User: The target is large ribosomal subunit protein bL17 from Nitrospirota.

Target sequence: MRHRKAGKQLGRDTKHRRSLFRNLVTSLFEHGKIETTITKAKAIRPIAERMITIGKRGGLHERRRALAYIKSESVVVRLFDSIAPQFHDKAGGYLKIVRTRQRLGDSAPMAIIELIGVKKEESKKSS

Starting antibody Fv, numbered sequentially along each chain: VH: EVQLLESGGGLVQPGGSLRLSCAASGFTFSDDKMSWVRQAPGKGLEWVSSIFPSGGSTYYADSVKGRFTISRDNSKNTLYLQMNSLRAEDTAVYYCARDYLDRDPYRYYMDVWGQGTTVTVSS VL: QAVLTQPASLSASPGASASLTCTLRSGFSVELYLIYWYQQKPGSPPQYLLRYLSDSLKQQGSGVPSRFSGSKDASANAGILLISGLQSEDEADYYCMIKDYGASVFGGGTKLTVL

The predicted pose of the binder on its target:
């Protein structure tokens, strides 16, 4: 059964959709980027940007708000200590979506959603 | 080898200005968050300021906000701290530290520290 | 604002264990903060020891002996640095640190004496 976009279907898969989006947002912050269908990438972008805004405010109250959605303490700590502070001077636009390919099995259009301006340092082993 | 070398410390009168420099080598300077941490004589560590890669986001301790300015020149691999309106309580050893991004791309910790440069604010 | 409180000094015998506490101000929950630990010997800059959020998210600094470990006491709202098998070279100042919205907050430090 094909997954439907959030907000386009009323009914009994709302709980499943919330859990899926929670897991995708959590994975996005854990890894800095993820590959998924373009519809899922577009659906989670506003949720992930709201989480970054919460992280920019800081403090215990906002950490508890983020934990209520993300459910992972380690990912919430990363959001508040590392991810959100990078966007201090930005009012939005923290994520980009880039189309990649069609998935072989079902030809679903795929995309990468990733944090803008984040660079992964490869040479740190030398220290 | 990763190395950080602070310079520019000295004796200055209250109300004066001083610019600290931190020369970096042995790593891709432009990729790392950098911080200043100070230690007054006989006292503990106090974080002063941090600057993210590309010089975009900067943060300051309340005790220095409005008086100190952190900056970086990635073409010279150099971190700076411009200190204005200096006060006696700014007397300290000032350390430059690399906030290294671990294998988790958004988790920083201060893994390499310079030897420090001494600032004395005295009339 | 977050505040970390450490006892000013602690003494312990060689071969014993030392438990260094880092208490987070009330209104903050230690369980939601990654606790960083630094060692500083006289005349030297600080050196990174380890960080601890939970047993599933912790990291030992390069070259730091396994006798150094981190934990938390949630009932005391405190991070803990445990040093077992104390050696004379462990005599130093120890600082805890947390990050909160772009800022770093150090504790006041504990001077560990090995007698």
């Amino acid at each position: 059964m094909r997954h439907r976009k959030a907000g386009k279907q009323l009914g009994r898969d709302t709980k499943h959709r919330r859990s899926l989006f929670r897991n995708l947002v959590t994975s996005l912050f854990e890894h800095g980027k993820i590959e998924t269908t373009i519809t899922k990438a577009k659906a989670i972008r506003p949720i992930a940007e709201r989480m970054i805004t919460i992280g920019k405010r800081g403090g215990l109250h906002e950490r508890r708000r983020a934990l209520a959605y993300i459910k992972s303490e380690s990912v919430v700590v990363r959001l508040f200590d590392s991810i959100a502070p990078q966007f201090h001077d930005k009012a939005g636009g923290y994520l980009k979506i880039v189309r990649t390919r069609q998935r072989l099995g079902d030809s679903a259009p795929m995309a990468i959603i990733e944090l803008i301006g984040v660079k992964k340092e490869e040479s740190k082993k030398s220290s | 080898e990763v190395q950080l070398l602070e310079s520019g410390g000295g004796l200055v009168q209250p109300g004066g200005s001083l610019r600290l420099s931190c020369a970096a080598s042995g790593f891709t300077f432009s990729d790392d968050k950098m911080s200043w941490v100070r230690q007054a004589p006989g006292k503990g560590l106090e974080w002063v300021s941090s600057i993210f890669p590309s010089g975009g986001s900067t943060y300051y301790a309340d005790s220095v906000k409005g008086r100190f300015t952190i900056s970086r020149d990635n073409s010279k691999n150099t971190l700076y701290l411009q200190m204005n309106s200096l006060r006696a309580e700014d007397t300290a050893v000032y350390y430059c530290a690399r906030d290294y991004l671990d294998r988790d791309p958004y988790r920083y910790y201060m893994d390499v520290w310079g030897q420090g440069t001494t600032v004395t604010v005295s009339s | 604002q977050a505040v970390l409180t450490q006892p000013a000094s602690l003494s312990a015998s060689p071969g014993a264990s030392a438990s260094l506490t880092c208490t987070l101000r009330s209104g903050f929950s230690v369980e939601l903060y990654l606790i960083y630990w630094y060692q500083q010997k006289p005349g030297s800059p600080p050196q990174y020891l380890l960080r601890y959020l939970s047993d599933s998210l912790k990291q030992q600094g390069s070259g730091v002996p396994s006798r150094f470990s981190g934990s938390k006491d949630a009932s005391a709202n405190a991070g803990i640095l445990l040093i077992s098998g104390l050696q004379s070279e462990d005599e130093a100042d120890y600082y805890c640190m947390i990050k909160d919205y772009g800022a770093s907050v150090f504790g006041g430090g504990t001077k560990l004496t090995v007698l």

Expert: The structures and binding changes that follow are computed predictions, unconfirmed by measurement.

User: Should heavy F52→T with heavy D104→R be avoided?

Expert: Yes, predicted binding drops sharply. Heavy F52 rests against target P85 and Q86, while heavy D104 has no stable contact. The mutant cannot be placed reliably on the target. Losing the aromatic ring may matter, but the two mutations cannot be judged separately.

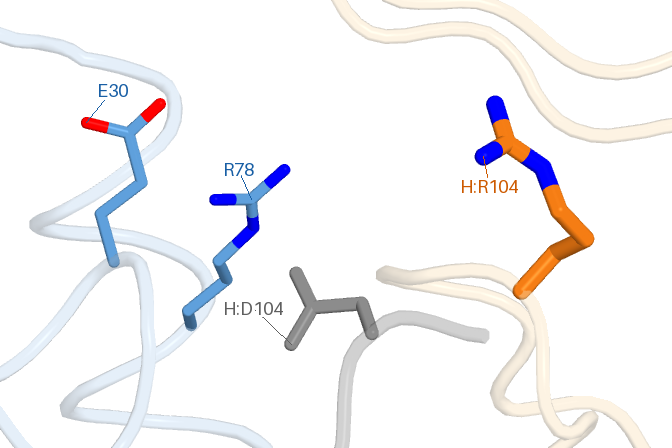
Heavy D104→R overlaid on the parent pose near target E30 and R78, with the old side chain gray, the new one orange and target residues blue. The close-ups each come from a single predicted structure, whose polar contacts are dashed; the text goes by what most predictions agree on, which may be fewer bonds.

User: What's the likely effect of light L53→F?

Expert: Likely no real change in predicted binding. Both side chains lie against target E73 and V77, suggesting that either hydrophobic shape fits. Light D100 loses its salt bridge to target R63, and the parent sequence stays.

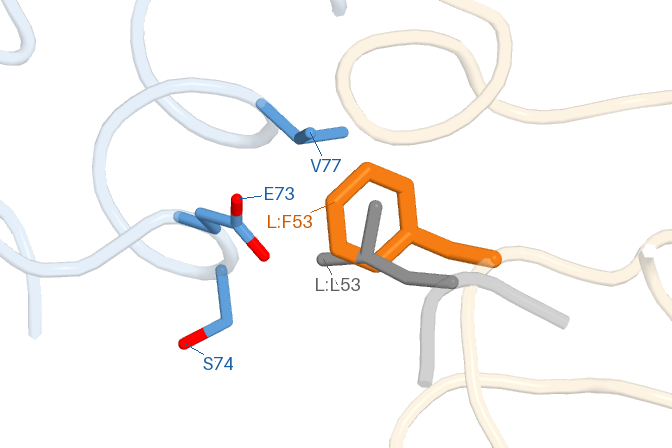
Light L53→F with target E73, S74 and V77.

User: Is heavy S57→N better, worse or the same as the parent sequence?

Expert: About the same, by prediction. Asparagine preserves serine's hydrogen bond to the target Q86 backbone. It also packs against that residue, with no evident benefit, so serine stays.

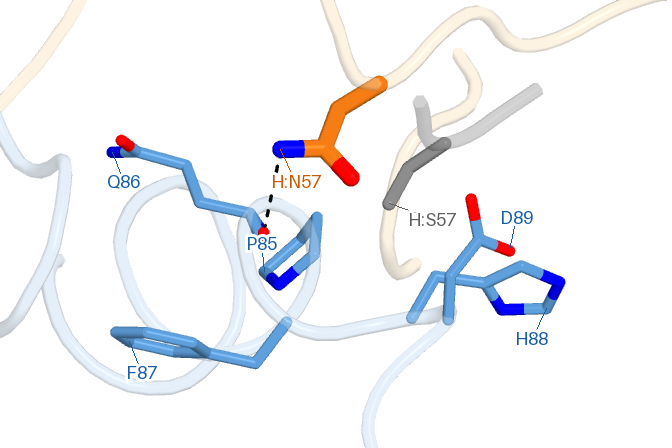
Heavy S57→N with target P85, Q86 and H88.

User: Would light L32→E be expected to raise or lower binding?

Expert: Lower it greatly, most likely. Light L32 sits against target L60 and R63, and its backbone hydrogen-bonds to the latter. The mutant has no dependable pose. A negative charge may be hard to accommodate in this packed spot, even beside an arginine.

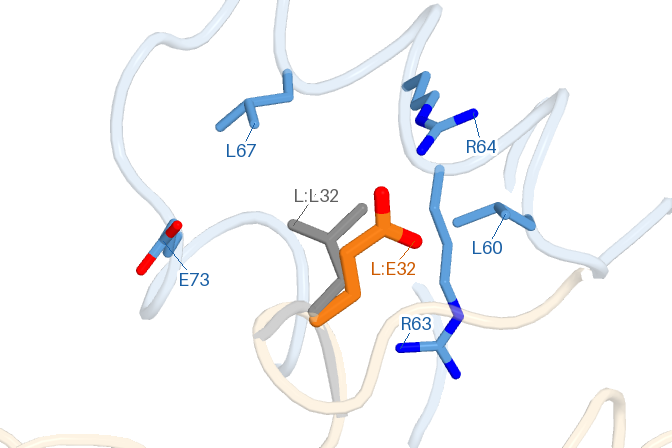
Light L32→E overlaid on the parent pose near target L60, R63, R64 and E73.

User: Should heavy D104→S with light S29→M be avoided?

Expert: No, the pair boosts predicted binding, and this mutant becomes the parent sequence. Heavy S104 grazes target E121, where aspartate had no steady partner, and light M29 meets target L60 as serine did. The pose shifts, and heavy Y108 loses contact with target S82. Removing an acid near a glutamate could help, as could a greasier partner for leucine, but neither mutation can be credited alone.

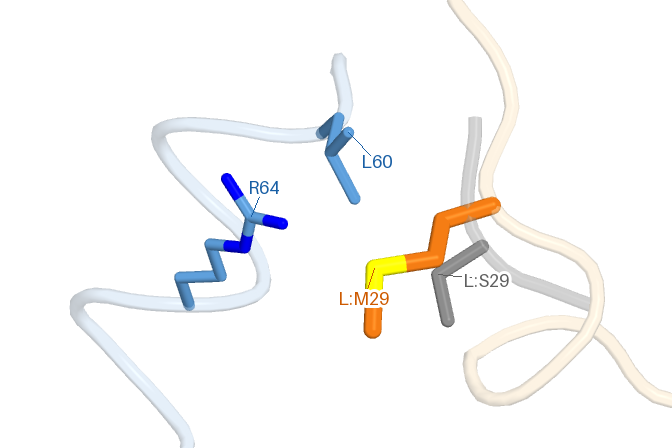
Light S29→M with target L60 and R64.

User: What's the likely effect of heavy Y59→I with light L32→I?

Expert: A large predicted loss in binding. Heavy Y59 lies against target P85 and H88 and hydrogen-bonds to the proline's backbone, which an isoleucine side chain cannot do. Branching at light 32 might also disturb contact with target R63. With no trustworthy pose, either mutation or both could be responsible.

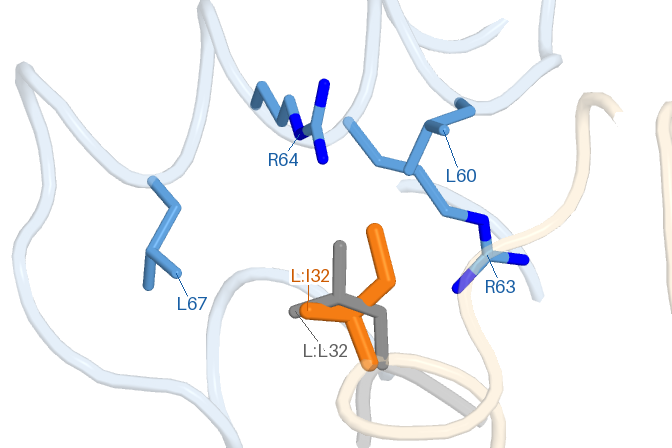
Light L32→I with target L60, R63, R64 and L67.

User: Is heavy S57→M better, worse or the same as the parent sequence?

Expert: It is predicted to be worse. Serine now hydrogen-bonds to the backbone of target P85 and Q86, whereas methionine only leans on target Q86, H88 and D89. As the pose moves, heavy Y59 loses its packing with target H88, and light Y101 reaches target A84 and H88. The added packing apparently cannot replace the hydrogen bonds.

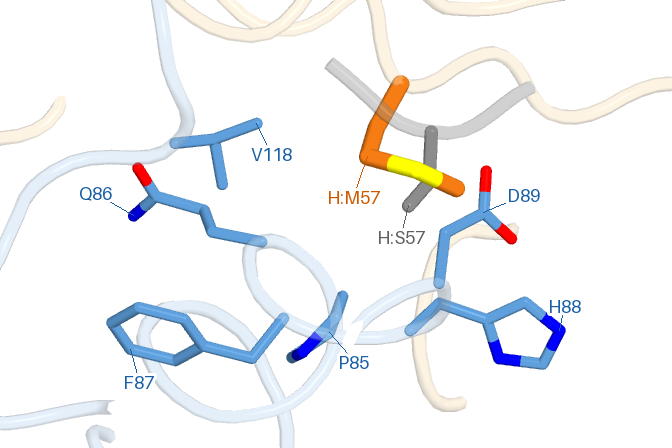
Heavy S57→M with target P85, Q86, H88 and D89.

User: Would heavy S57→E with light L57→Y be expected to raise or lower binding?

Expert: Most likely lower it, and by a lot. Glutamate's side chain cannot donate the hydrogen bonds that heavy S57 can, and tyrosine may crowd the spot where light L57 meets target S74. Both explanations are tentative, since the mutations come together and the mutant's placement is uncertain.

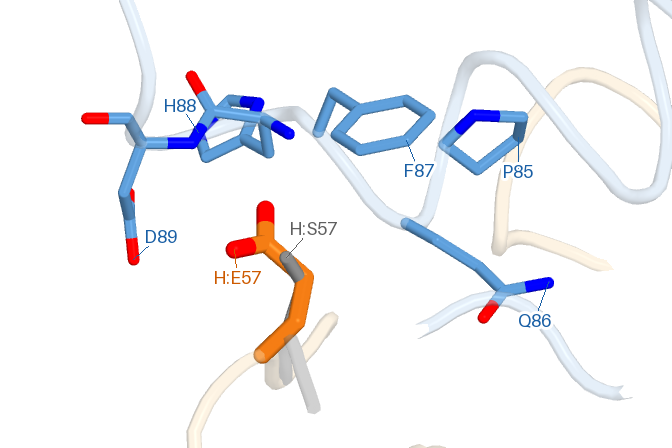
Heavy S57→E overlaid on the parent pose near target P85, Q86, H88 and D89.

User: Should heavy F52→Y with heavy S57→Y be avoided?

Expert: Yes, computed binding falls steeply. Both CDR-H2 positions engage target P85 and Q86 in the parent sequence. Two tyrosines may overfill that space, although no reliable pose shows this.

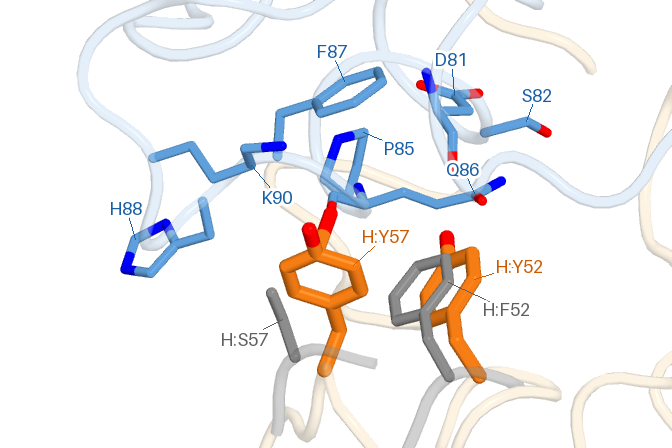
Heavy F52→Y and S57→Y with target P85, Q86 and H88.

User: What's the likely effect of light Y101→K?

Expert: A predicted gain in binding, so it joins the parent sequence. This CDR-L3 tyrosine has no stable contact in the preceding pose, while lysine settles against target G58. The antibody shifts, and light D100 gains a hydrogen bond to the target G59 backbone. Lysine forms no salt bridge, so better seating of the loop is a plausible reason.

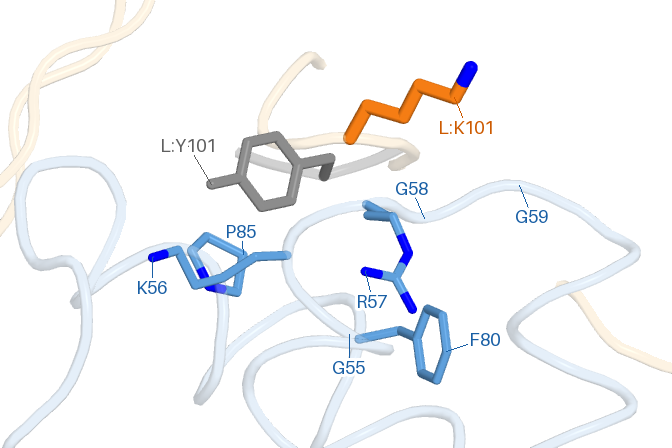
Light Y101→K with target K56, R57, G58 and G59.

User: Is heavy R107→L better, worse or the same as the parent sequence?

Expert: Better in the predictions, and it is carried forward. This CDR-H3 arginine hydrogen-bonds to target S74 and touches target V77 and R78, bringing two positive charges close. Leucine keeps the contact with target R78, presumably without the repulsion. Heavy P105 now engages that arginine too, and heavy S104 hydrogen-bonds to target E121. These gains seem to outweigh the lost contacts, including some from heavy D31, S57 and R103.

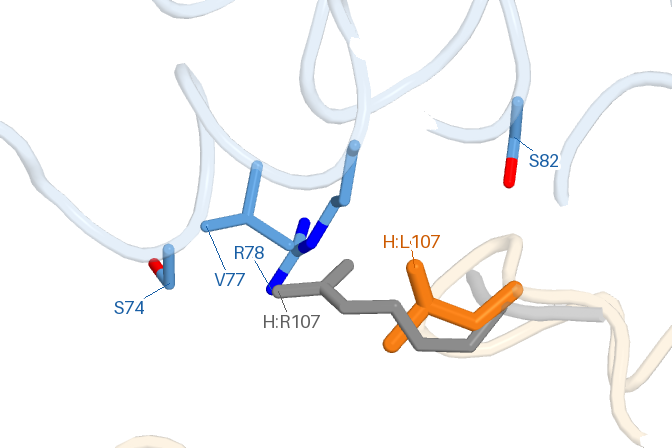
Heavy R107→L with target S74, V77 and R78.

User: Would light M29→V be expected to raise or lower binding?

Expert: Neither; expected binding is about unchanged, so methionine stays. Valine also covers target L60, suggesting that a smaller hydrophobic group suffices. The hydrogen bond from heavy S104 to target E121 disappears at no apparent cost.

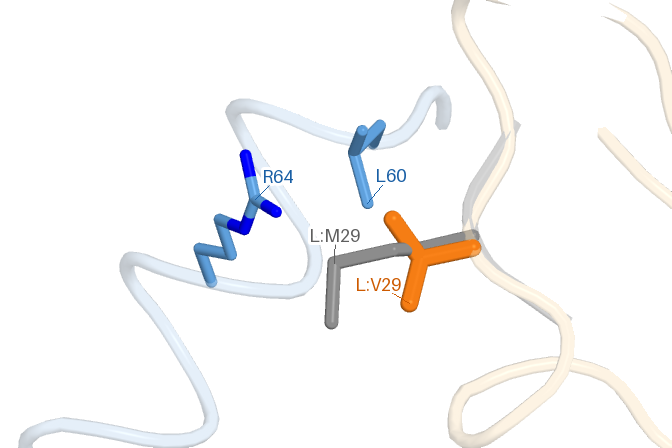
Light M29→V with target L60 and R64.

User: Should light L32→N be avoided?

Expert: Not necessarily; it is predicted to be neutral, though it is not kept. Its backbone still bonds to target R63. Leucine's packing against target R63 and E73 gives way to contact with target L60 and a hydrogen bond to target R64, perhaps an even trade. Heavy S104 again loses its hydrogen bond.

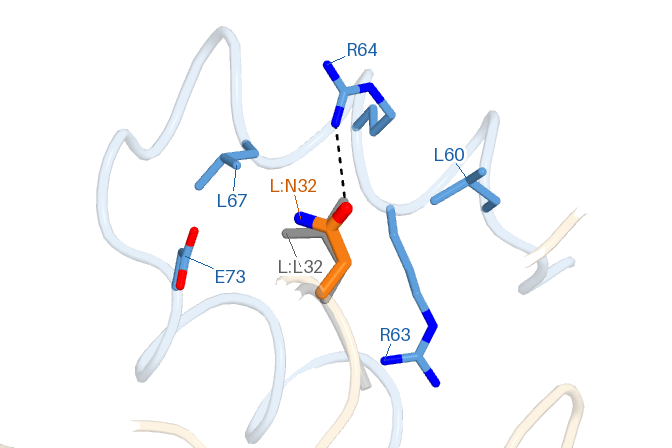
Light L32→N with target L60, R63, R64 and E73.

User: What's the likely effect of heavy R103→Y?

Expert: Little change in modelled binding. Arginine only skims the target loop from K119 to E122. Tyrosine rests on target K119, but heavy S104 loses its bond to target E121. The parent sequence stays.

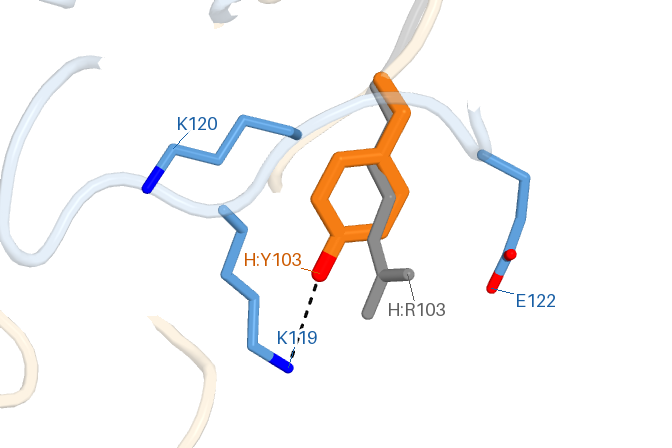
Heavy R103→Y with target K119, K120 and E122.

User: Is light Y33→W better, worse or the same as the parent sequence?

Expert: Predicted to be about the same, so tyrosine stays. Tyrosine lies against target R63 and hydrogen-bonds to the target L60 backbone. Tryptophan spreads over target G59, L60 and R63, which may offset losing both that bond and the light D100 salt bridge.

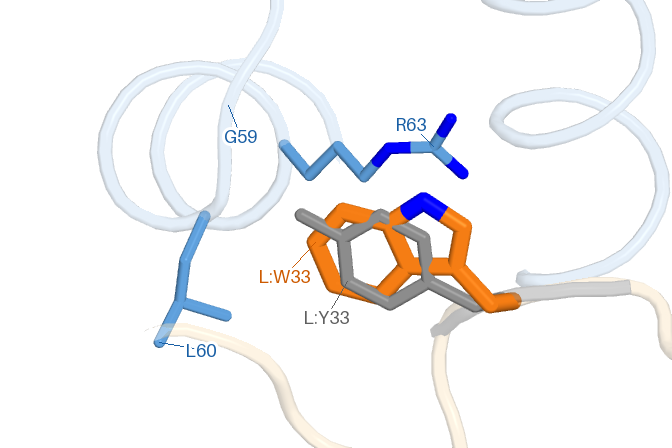
Light Y33→W with target G59, L60 and R63.

User: Would heavy L107→F be expected to raise or lower binding?

Expert: Neither, most likely, and leucine is retained. Phenylalanine is another uncharged partner for target R78 and also reaches target V77. Meanwhile heavy Y106 replaces heavy P105 in packing against target R78, and light L34 and L53 lose contact with target V77 and E73, respectively.

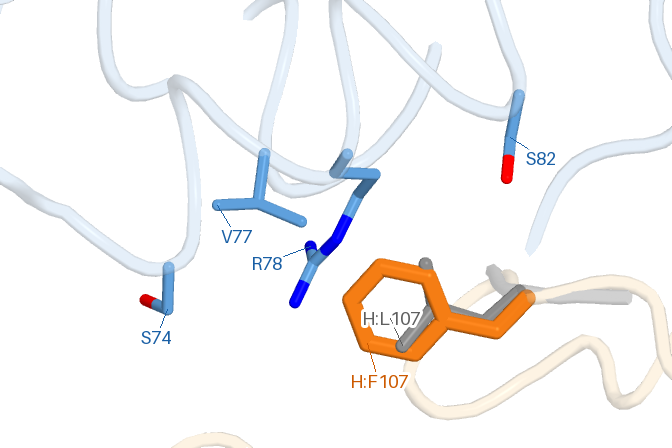
Heavy L107→F with target V77 and R78.

User: Which design is best overall?

Expert: The mutant carrying heavy D104→S and R107→L with light S29→M and Y101→K. It has a confidently modelled interface and is predicted to bind far better than the start.

Its sequence: VH: EVQLLESGGGLVQPGGSLRLSCAASGFTFSDDKMSWVRQAPGKGLEWVSSIFPSGGSTYYADSVKGRFTISRDNSKNTLYLQMNSLRAEDTAVYYCARDYLDRSPYLYYMDVWGQGTTVTVSS VL: QAVLTQPASLSASPGASASLTCTLRSGFMVELYLIYWYQQKPGSPPQYLLRYLSDSLKQQGSGVPSRFSGSKDASANAGILLISGLQSEDEADYYCMIKDKGASVFGGGTKLTVL

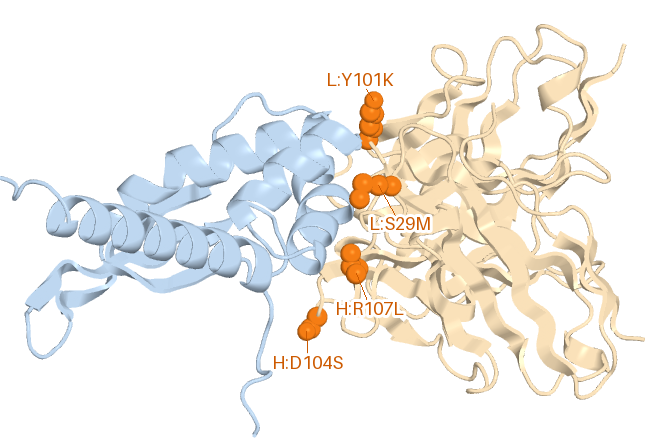
The final complex, with the target pale blue, the antibody pale orange and side chains that differ from the start as orange spheres.

User: What does this target want from a binder?

Expert: The predictions favor an uncharged, hydrophobic side chain at heavy 107 beside target R78, with leucine or phenylalanine preferred to arginine. Around target P85, Q86 and H88, they favor keeping aromatic heavy F52 and Y59, with a small hydrogen-bond donor at heavy 57.

Around target G58 to R63, they favor light K101 beside the salt-bridging light D100, an aromatic at light 33, and leucine or asparagine at light 32. Methionine or valine suits light 29 in combination with heavy S104. Light L34, L53 and L57 cover target E73 to V77, while heavy D31 pairs with target K119.

They disfavor glutamate at light 32 and methionine at heavy 57. Every double mutant that alters heavy 52, 57 or 59 also fares far worse, though the individual contributions remain unresolved.